# Mutating an antibody Fv against Thermoplasma acidophilum NusA

A tyrosine at the end of a helix marks this site on the target, the probable transcription termination protein NusA from Thermoplasma acidophilum. It offers the starting Fv both a packing surface and backbone for hydrogen bonds.

Target sequence: MEMNEITVDNETMAHIAIFEKIARIELMECVENEDMILFVVGEHKMAEMFRKNKEVISQLKEKINKHILVAEVSRDLLTFVRNIFFRYGVNEIQISWKNNRTDIVVGVKPEEIGKVIGKEGKNIKLFKDAVSRYFNVNSISVKQ

Starting Fv: VH: QITLKESGPTLVKPTQTLTLTCTFSGFTSTAGNRGDSWIRQPPGKALEWLASINVLDNEFYNPSLKSRLTVTKDTSKNQVVLTMTNMDPVDTATYYCARLTRRGFEYWGQGTLVTVSS VL: DIQMTQSPSSLSTSVGDRVTITCRASQDVDKKLAWYQQKPGKAPKLLIYDGSRLQSGVASRFSGSGSGTDFTFTISSLQPEDVATYFCQQYGYVPYTFGQGTKLEIK

Backbone model:
């Protein structure tokens, strides 16, 4: 009987399996921390997912005790960032190139800033990690 | 059945450009593909990642070799192509193609030995 | 760049023995750590992913543990067919990097 680390790994695998069963599409990526889980789906798969099952989000919430986000990947960095931050009322995305670095600053609803950053920055780190799997990004921060 | 097969020259002369092609067979979709990749291994030495190209056509290169490498793909042929300029005897290695997934480099070709000598 | 340091570099032991190989990353790799087996003249074979998950079709005597920067690969009871070189590799951050390998031999 193995404890703790196997349980965490099994929970992540279980979340992936739950998503793919409910959404009936294959995930591209799953990134999570203790409070939040981000499911990344392929281009055009958001519409397909909701056509197949319009109750996807509510069914996921019934089975996964975390804040659930689903974002569609995009070949365009600006669009992908907009998709990730959609629920937080994203109203501004600044992408800058300086000294061969790509830095992203997002503007969201003032009341959502704390949720986007998370305790000790854990949520903004999660979002940066997700984007960094597809794009070479140095930083993502929230305009305050 | 899923297979990856490297093709290209097995002998190049110093300063020449190496071109290798990887042909992917048996995959039914691009789901789960995080990057089609080139990895080399000099005889008796560690593996060294060279380059990847993902389903979004974003290219990633080993910084120590970036000026010499280009990775491209032809989706219609299920092929990924590596070019490496200014070959040197120290570049003698087995060159593998591999597919990166959420599990790491899950699928590998057999590799092709490329010898660089006069 | 994330450096991957394996220990030991070589190991000679007996059939039935427990084998332990360690891998240390110079930075947290977010559990994106794989273990590969490579036999002479062959491509690497994925054994363990995400630090501890067993790949499909891989014998249950192989296991992995660890998180953050420190990872351990274990063969619970060494078999003759396990003679190979074993590599750790991180796939969390570009550039993807491999350990130098551990040659495993039988006495």
């Amino acid at each position: 009987m193995e404890m703790n680390e196997i349980t965490v790994d099994n929970e992540t695998m279980a979340h992936i399996a739950i998503f793919e069963k409910i959404a009936r599409i294959e995930l591209m990526e799953c990134v999570e921390n203790e409070d939040m889980i981000l499911f990344v789906v392929g281009e055009h798969k958001m519409a397909e997912m909701f056509r197949k099952n319009k109750e996807v989000i509510s069914q996921l919430k019934e089975k996964i005790n975390k804040h659930i986000l689903v974002a569609e990947v995009s070949r365009d960095l600006l669009t992908f960032v907009r998709n990730i931050f959609f629920r937080y009322g994203v109203n501004e995305i600044q992408i800058s190139w300086k000294n061969n670095r790509t830095d992203i600053v997002v503007g969201v609803k003032p009341e959502e800033i704390g949720k986007v950053i998370g305790k000790e920055g854990k949520n903004i780190k999660l979002f940066k990690d997700a984007v960094s799997r597809y794009f070479n990004v140095n930083s993502i921060s929230v305009k305050q | 059945q899923i297979t990856l097969k490297e093709s290209g020259p097995t002998l190049v002369k110093p300063t020449q450009t190496l071109t290798l092609t990887c042909t992917f067979s048996g995959f039914t979709s691009t789901a789960g593909n995080r990057g089609d990749s080139w990895i080399r291994q000099p005889p008796g030495k560690a593996l060294e990642w060279l380059a990847s190209i993902n389903v979004l056509d974003n290219e990633f290169y080993n910084p120590s070799l970036k000026s010499r490498l280009t990775v491209t793909k032809d989706t219609s042929k299920n092929q990924v192509v590596l070019t490496m300029t200014n070959m040197d005897p120290v570049d003698t290695a087995t060159y593998y193609c591999a597919r990166l997934t959420r599990r790491g480099f899950e699928y590998w070709g057999q590799g092709t030995l490329v010898t660089v000598s006069s | 760049d994330i450096q991957m340091t394996q220990s030991p570099s070589s190991l000679s032991t007996s059939v039935g023995d427990r084998v332990t190989i360690t891998c240390r990353a110079s930075q947290d790799v977010d559990k994106k750590l794989a273990w590969y087996q490579q036999k002479p003249g062959k491509a690497p074979k994925l054994l363990i992913y995400d630090g501890s998950r067993l790949q499909s079709g891989v014998a249950s005597r192989f296991s992995g543990s660890g998180s953050g920067t420190d990872f351990t690969f274990t063969i619970s009871s060494l078999q003759p067919e396990d003679v190979a070189t074993y590599f750790c590799q991180q796939y969390g951050y570009v550039p993807y990097t491999f350990g130098q390998g551990t040659k495993l031999e039988i006495k």

All structures and binding outcomes here are computed, and none is measured. Numbering runs sequentially along each chain, not by an antibody scheme. Binder residues carry VH or VL, and unprefixed residues belong to the target. The parent is the best design so far.

## VH L56->T

VH L56, in CDR-H2, rests against V73, Y134 and F135. The threonine mutant is a weaker predicted hit than the parent.

It has no reliable modelled placement. A short, partly polar side chain probably covers this hydrophobic patch less well than leucine.

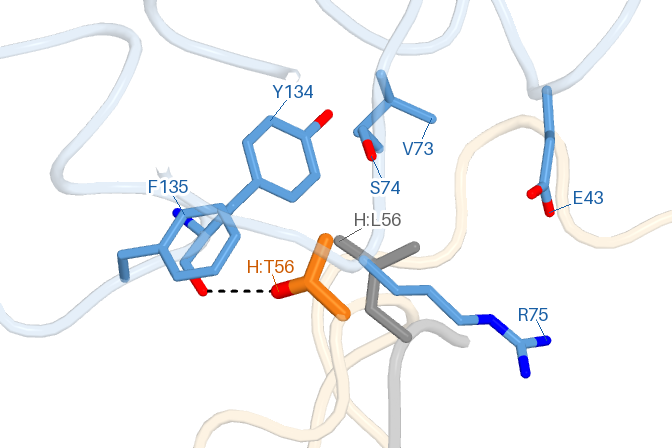
VH L56->T, with the old side chain gray, the new one orange, and target V73, R75, Y134 and F135 blue. The close-ups each come from a single predicted structure, whose polar contacts are dashed; the description keeps to bonds found in a majority of the models.

## VH R34->D + VH L56->Q + VL D30->Y

VH R34, in CDR-H1, lies against R133 despite their shared charge. VH L56 covers the hydrophobic patch, and VL D30 in CDR-L1 has no lasting contact. With these mutations in place, predicted binding falls.

The pose is too uncertain to read. A polar amide at VH 56 is a plausible cause, but the other mutations may contribute.

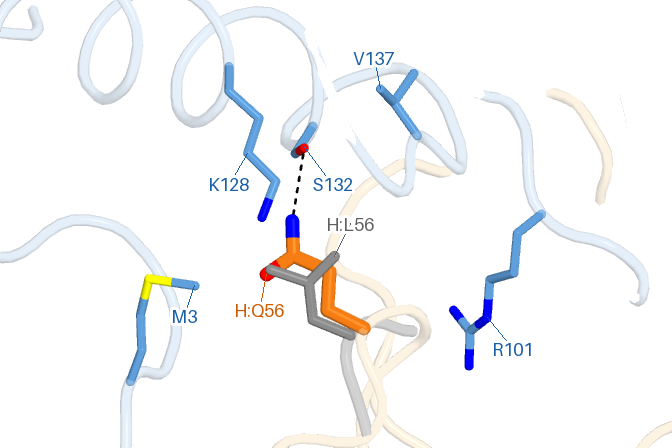
VH L56->Q, with the parent overlaid on the new pose and target R101, K128, S132 and V137 drawn.

## VH L56->D + VL D30->Q + VL K32->E

An acid replaces the leucine on the patch, and the two CDR-L1 mutations replace residues with no stable partner. This mutant is predicted to bind more weakly than the parent.

Again no dependable pose emerges. Burying a carboxylate is generally costly and may be so here, though its effect is not isolated. The starting Fv remains the parent.

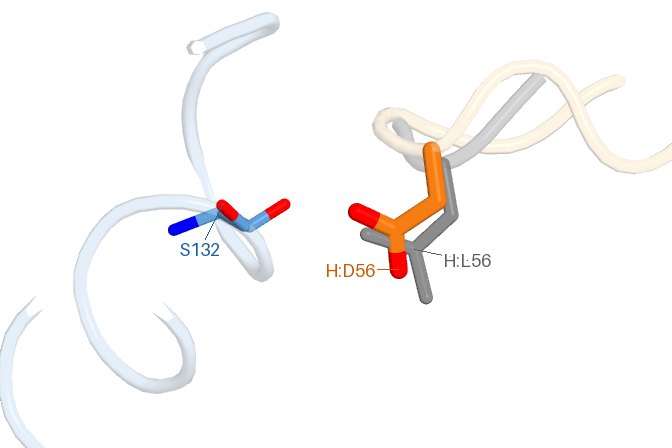
VH L56->D, with the parent overlaid on the new pose and target S132 drawn.

## VH T28->S + VH A31->T + VL K32->Y

In CDR-H1, VH A31 only grazes E26. Neither VH T28 nor VL K32 holds a contact. The mutant is a far stronger predicted hit and becomes the parent.

VH T31 hydrogen-bonds to E26 through backbone and side chain, and also to the L27 backbone. VL Y32 lies against D129 and hydrogen-bonds to it, while VH S28 stays unengaged. Elsewhere, VH G32 pairs backbone to backbone with M28, and VL Y93 bonds to K128. Anchoring both chains likely explains the gain, but no single mutation can claim it.

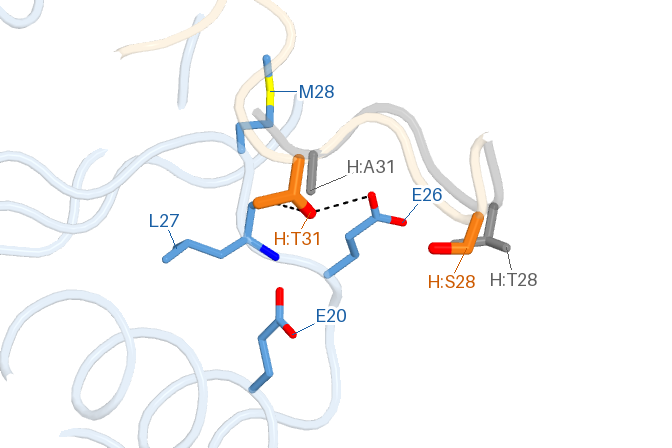
VH A31->T + VH T28->S, with the parent overlaid on the new pose and target E20, E26, L27 and M28 drawn.

## VH F60->Y

VH F60, in CDR-H2, sits against F135 and N136. With tyrosine in place, predicted binding rises, and the mutation is kept.

VH Y60 hydrogen-bonds to the Y134 backbone. VL Y93 also settles against R101, while VH T31 loses a bond to E26. The hydroxyl may help by satisfying exposed backbone at the helix end, though the adjustments elsewhere could matter as much.

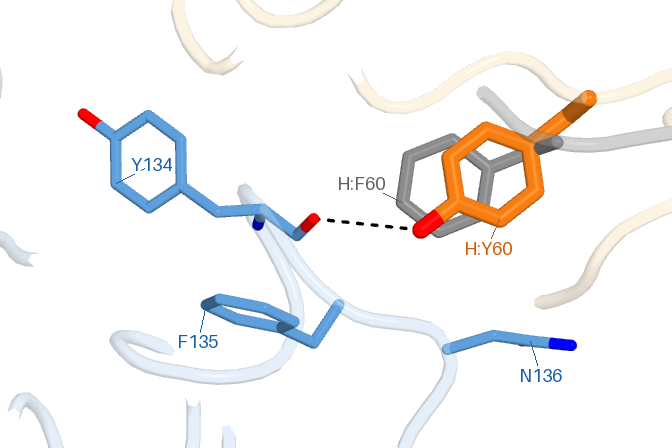
VH F60->Y beside target Y134, F135 and N136.

## VH T31->V

VH T31 touches L27 and hydrogen-bonds to its backbone. The valine mutant is predicted to bind more strongly than the parent and replaces it.

Valine has threonine's shape with a methyl for the hydroxyl, and it nestles among I16, L27 and E29. This suggests that the spot prefers nonpolar packing to a hydrogen bond. Meanwhile, VH R102 moves its salt bridge from D9 to E29 and reaches the C30 backbone, and VH S29 leaves E26.

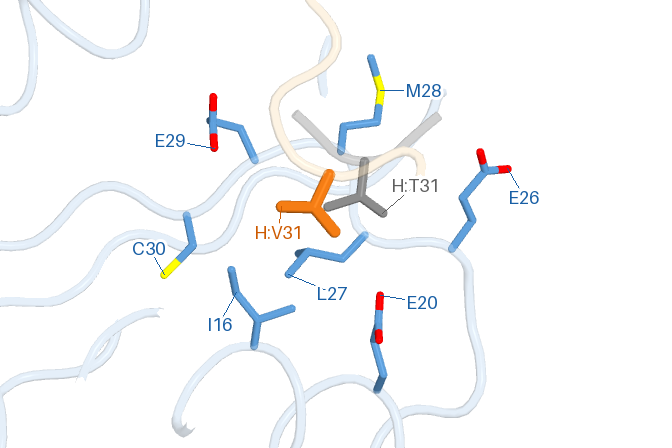
VH T31->V among target I16, E26, L27 and E29.

## VH R102->L

VH R102, in CDR-H3, holds E29 and the C30 backbone but sits near the positive R133. The leucine mutant is a far weaker predicted hit than the parent.

The pose shifts. VH L102 leans on T7 and R133, its backbone bonding to T7, and CDR-H1 picks up N4. The links from VH V31 to I16, VH G32 to M28 and VH R34 to S132 disappear. Arginine's polar contacts appear to keep the interface in register, outweighing any repulsion from R133.

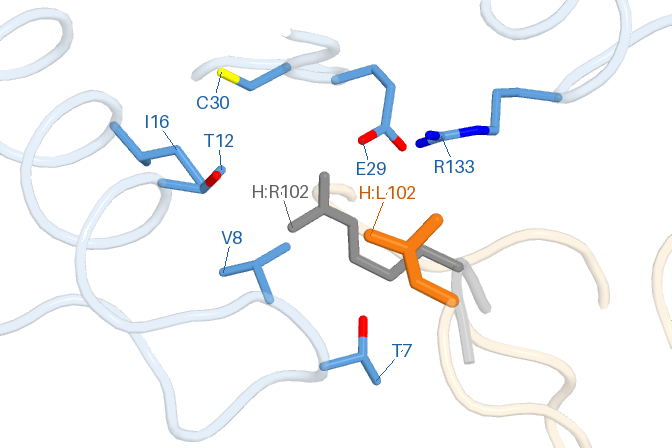
VH R102->L with target T7, E29, C30 and R133.

## VH S28->T + VH N33->H + VH N58->L

VH S28 has no regular partner, VH N33 brushes M28 and Y134, and VH N58 in CDR-H2 hydrogen-bonds to the Y134 backbone. With all three replaced, predicted binding rises, and this mutant becomes the parent.

VH L58 lies against R75 and F135, while VH T28 stays free and VH H33 only skims Y134. VH D57 loses its salt bridge to R75, and VH R34 comes near the charge of R133. Wider hydrophobic coverage by the leucine is a likely reason for the gain, although it is not tested alone.

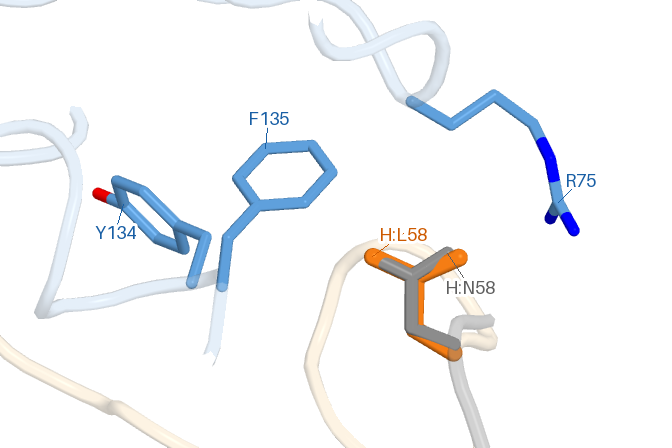
VH N58->L beside target R75, Y134 and F135.

## VH Y60->A + VH R102->N + VL L54->M

VH Y60 bonds to the Y134 backbone and VH R102 to E29 and C30. VL L54, in CDR-L2, is outside the main contacts. This mutant is predicted to bind more weakly than the parent.

VH A60 loses touch with the target. VH N102 hydrogen-bonds to E29 and R133 but cannot form a salt bridge, and VH G32 trades M28 for E29. VL M54 reaches N4 and E5, apparently too little to offset the missing ring and charge.

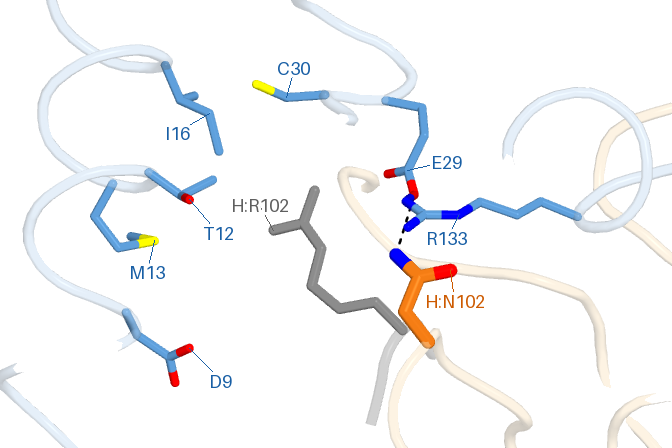
VH R102->N with target D9, E29, C30 and R133.

## VH V31->M + VH L56->V + VL Y32->K

VH V31 contacts I16 and L27, VH L56 spans V73, R75, Y134 and F135, and VL Y32 holds D129. With these mutations in place, modelled binding falls.

VH M31 keeps I16 but moves from L27 to E29 and C30. VH V56 no longer reaches F135. VL K32 forms a salt bridge with D129, while VH R103 loses one with D9. Poorer packing at any of the mutated positions could be responsible.

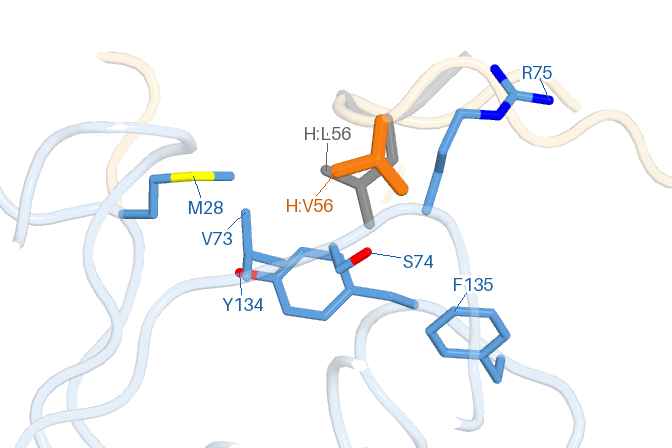
VH L56->V against target V73, R75, Y134 and F135.

## VH L56->M + VL Q27->Y + VL V94->N

VH L56 covers its patch, VL Q27 in CDR-L1 hydrogen-bonds to R101, and VL V94 in CDR-L3 meets N136 through packing and a backbone bond. Computed binding is weaker than the parent's.

VH M56 keeps leucine's contacts and adds S74, VL N94 keeps valine's, and VL Y27 switches to N138. The contacts do not clearly explain the decline, though both VL 27 and VL Y93 let go of R101.

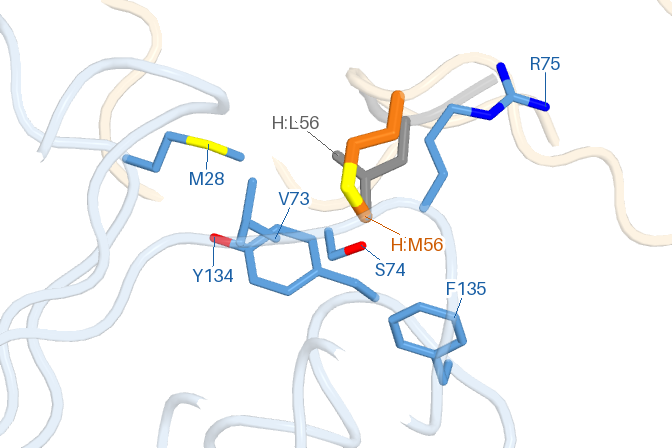
VH L56->M against target V73, S74, R75, Y134 and F135.

## VH T30->K + VL R53->V + VL Y93->D

VH T30 in CDR-H1 hydrogen-bonds to E26, and VL R53 in CDR-L2 touches V8. VL Y93 in CDR-L3 rests on R101 and bonds to K128. The mutant is a weaker predicted hit than the parent.

VH K30 keeps the backbone bond to E26 but loses the side-chain one. VL V53 moves to E5, and VL D93 bonds to N136 instead of R101 or K128. Neither new charge forms a salt bridge, which suggests that a complementary charge needs suitable reach and geometry to help.

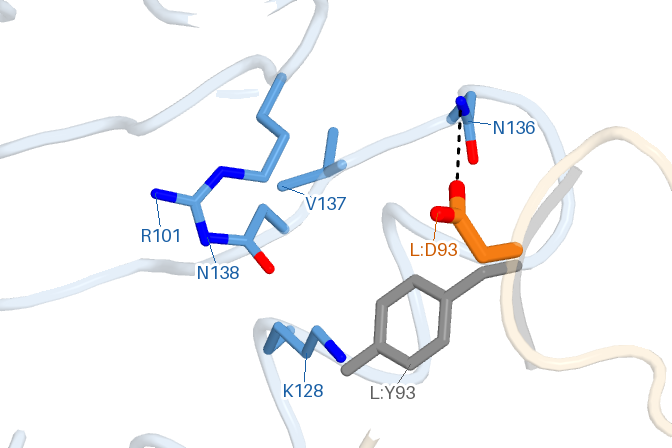
VL Y93->D with target R101, K128 and N136.

## VH Y60->F

This reversal removes the hydroxyl from VH Y60, which bonds to the Y134 backbone. With phenylalanine in place, predicted binding stays about level, and the parent keeps tyrosine.

VH F60 makes only glancing contact with Y134. However, VH R34 gains a bond to the R133 backbone and VL R53 a salt bridge to E5. These may compensate, or the hydroxyl may matter less in this parent than in the earlier one.

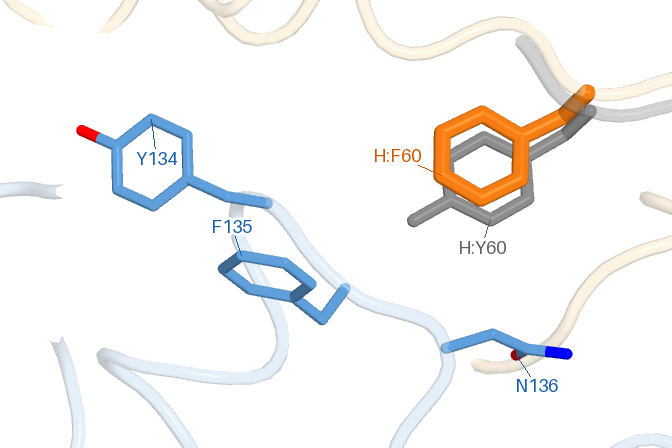
VH Y60->F beside target Y134, F135 and N136.

## VH Y60->H + VL K31->H + VL Y93->Q

VH Y60 bonds to Y134, VL K31 in CDR-L1 grazes D129, and VL Y93 engages R101 and K128. This mutant is expected to bind more weakly than the parent.

Both histidines make only faint contact. VL Q93 holds R101 but not K128, and bonds from VH R34 to S132, VH L56 to R75 and VL Q27 to R101 are lost. The shorter replacements for tyrosine may loosen the interface, though their effects cannot be separated.

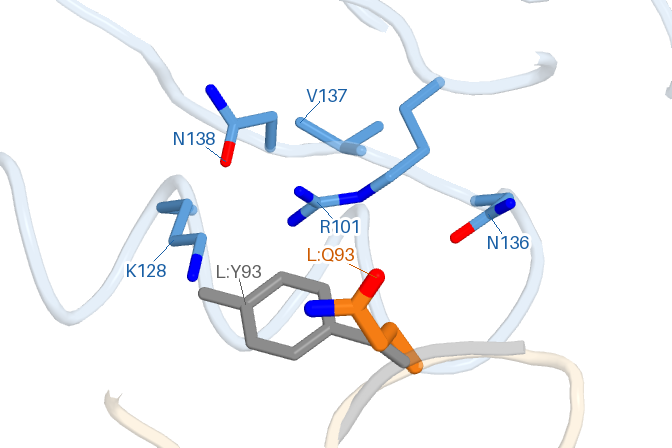
VL Y93->Q with target R101, K128 and N136.

## The final design and what NusA wants

The best design is VH A31->V + VH N33->H + VH N58->L + VH F60->Y + VL K32->Y. It has a confidently modelled interface and is predicted to bind far better than the start.

Final Fv: VH: QITLKESGPTLVKPTQTLTLTCTFSGFTSTVGHRGDSWIRQPPGKALEWLASINVLDLEYYNPSLKSRLTVTKDTSKNQVVLTMTNMDPVDTATYYCARLTRRGFEYWGQGTLVTVSS VL: DIQMTQSPSSLSTSVGDRVTITCRASQDVDKYLAWYQQKPGKAPKLLIYDGSRLQSGVASRFSGSGSGTDFTFTISSLQPEDVATYFCQQYGYVPYTFGQGTKLEIK

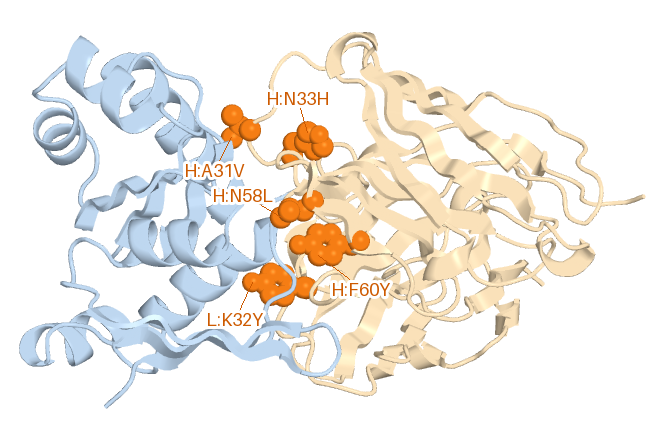
The final complex, with the target pale blue, the binder pale orange and side chains that differ from the start as orange spheres.

The predictions favor hydrophobic cover around V73, Y134 and F135, with leucine at VH 56 and probably at VH 58. Nearby, VH N54 bonds to the Y134 backbone, and VH 60 accepts tyrosine or phenylalanine in the final setting.

Along E26 to C30, they favor a small nonpolar valine at VH 31, backbone pairing through VH G32, and arginine at VH 102 to engage E29 and C30. Tyrosines at VL 32 and VL 93 appear to suit D129 and the R101 and K128 pair, respectively, though that evidence comes from combined mutations.

The predictions argue against a polar residue at VH 56 and against trading these VL tyrosines for charges that merely look complementary. Most sharply, they disfavor replacing VH R102 with leucine, even though the arginine sits beside a like charge.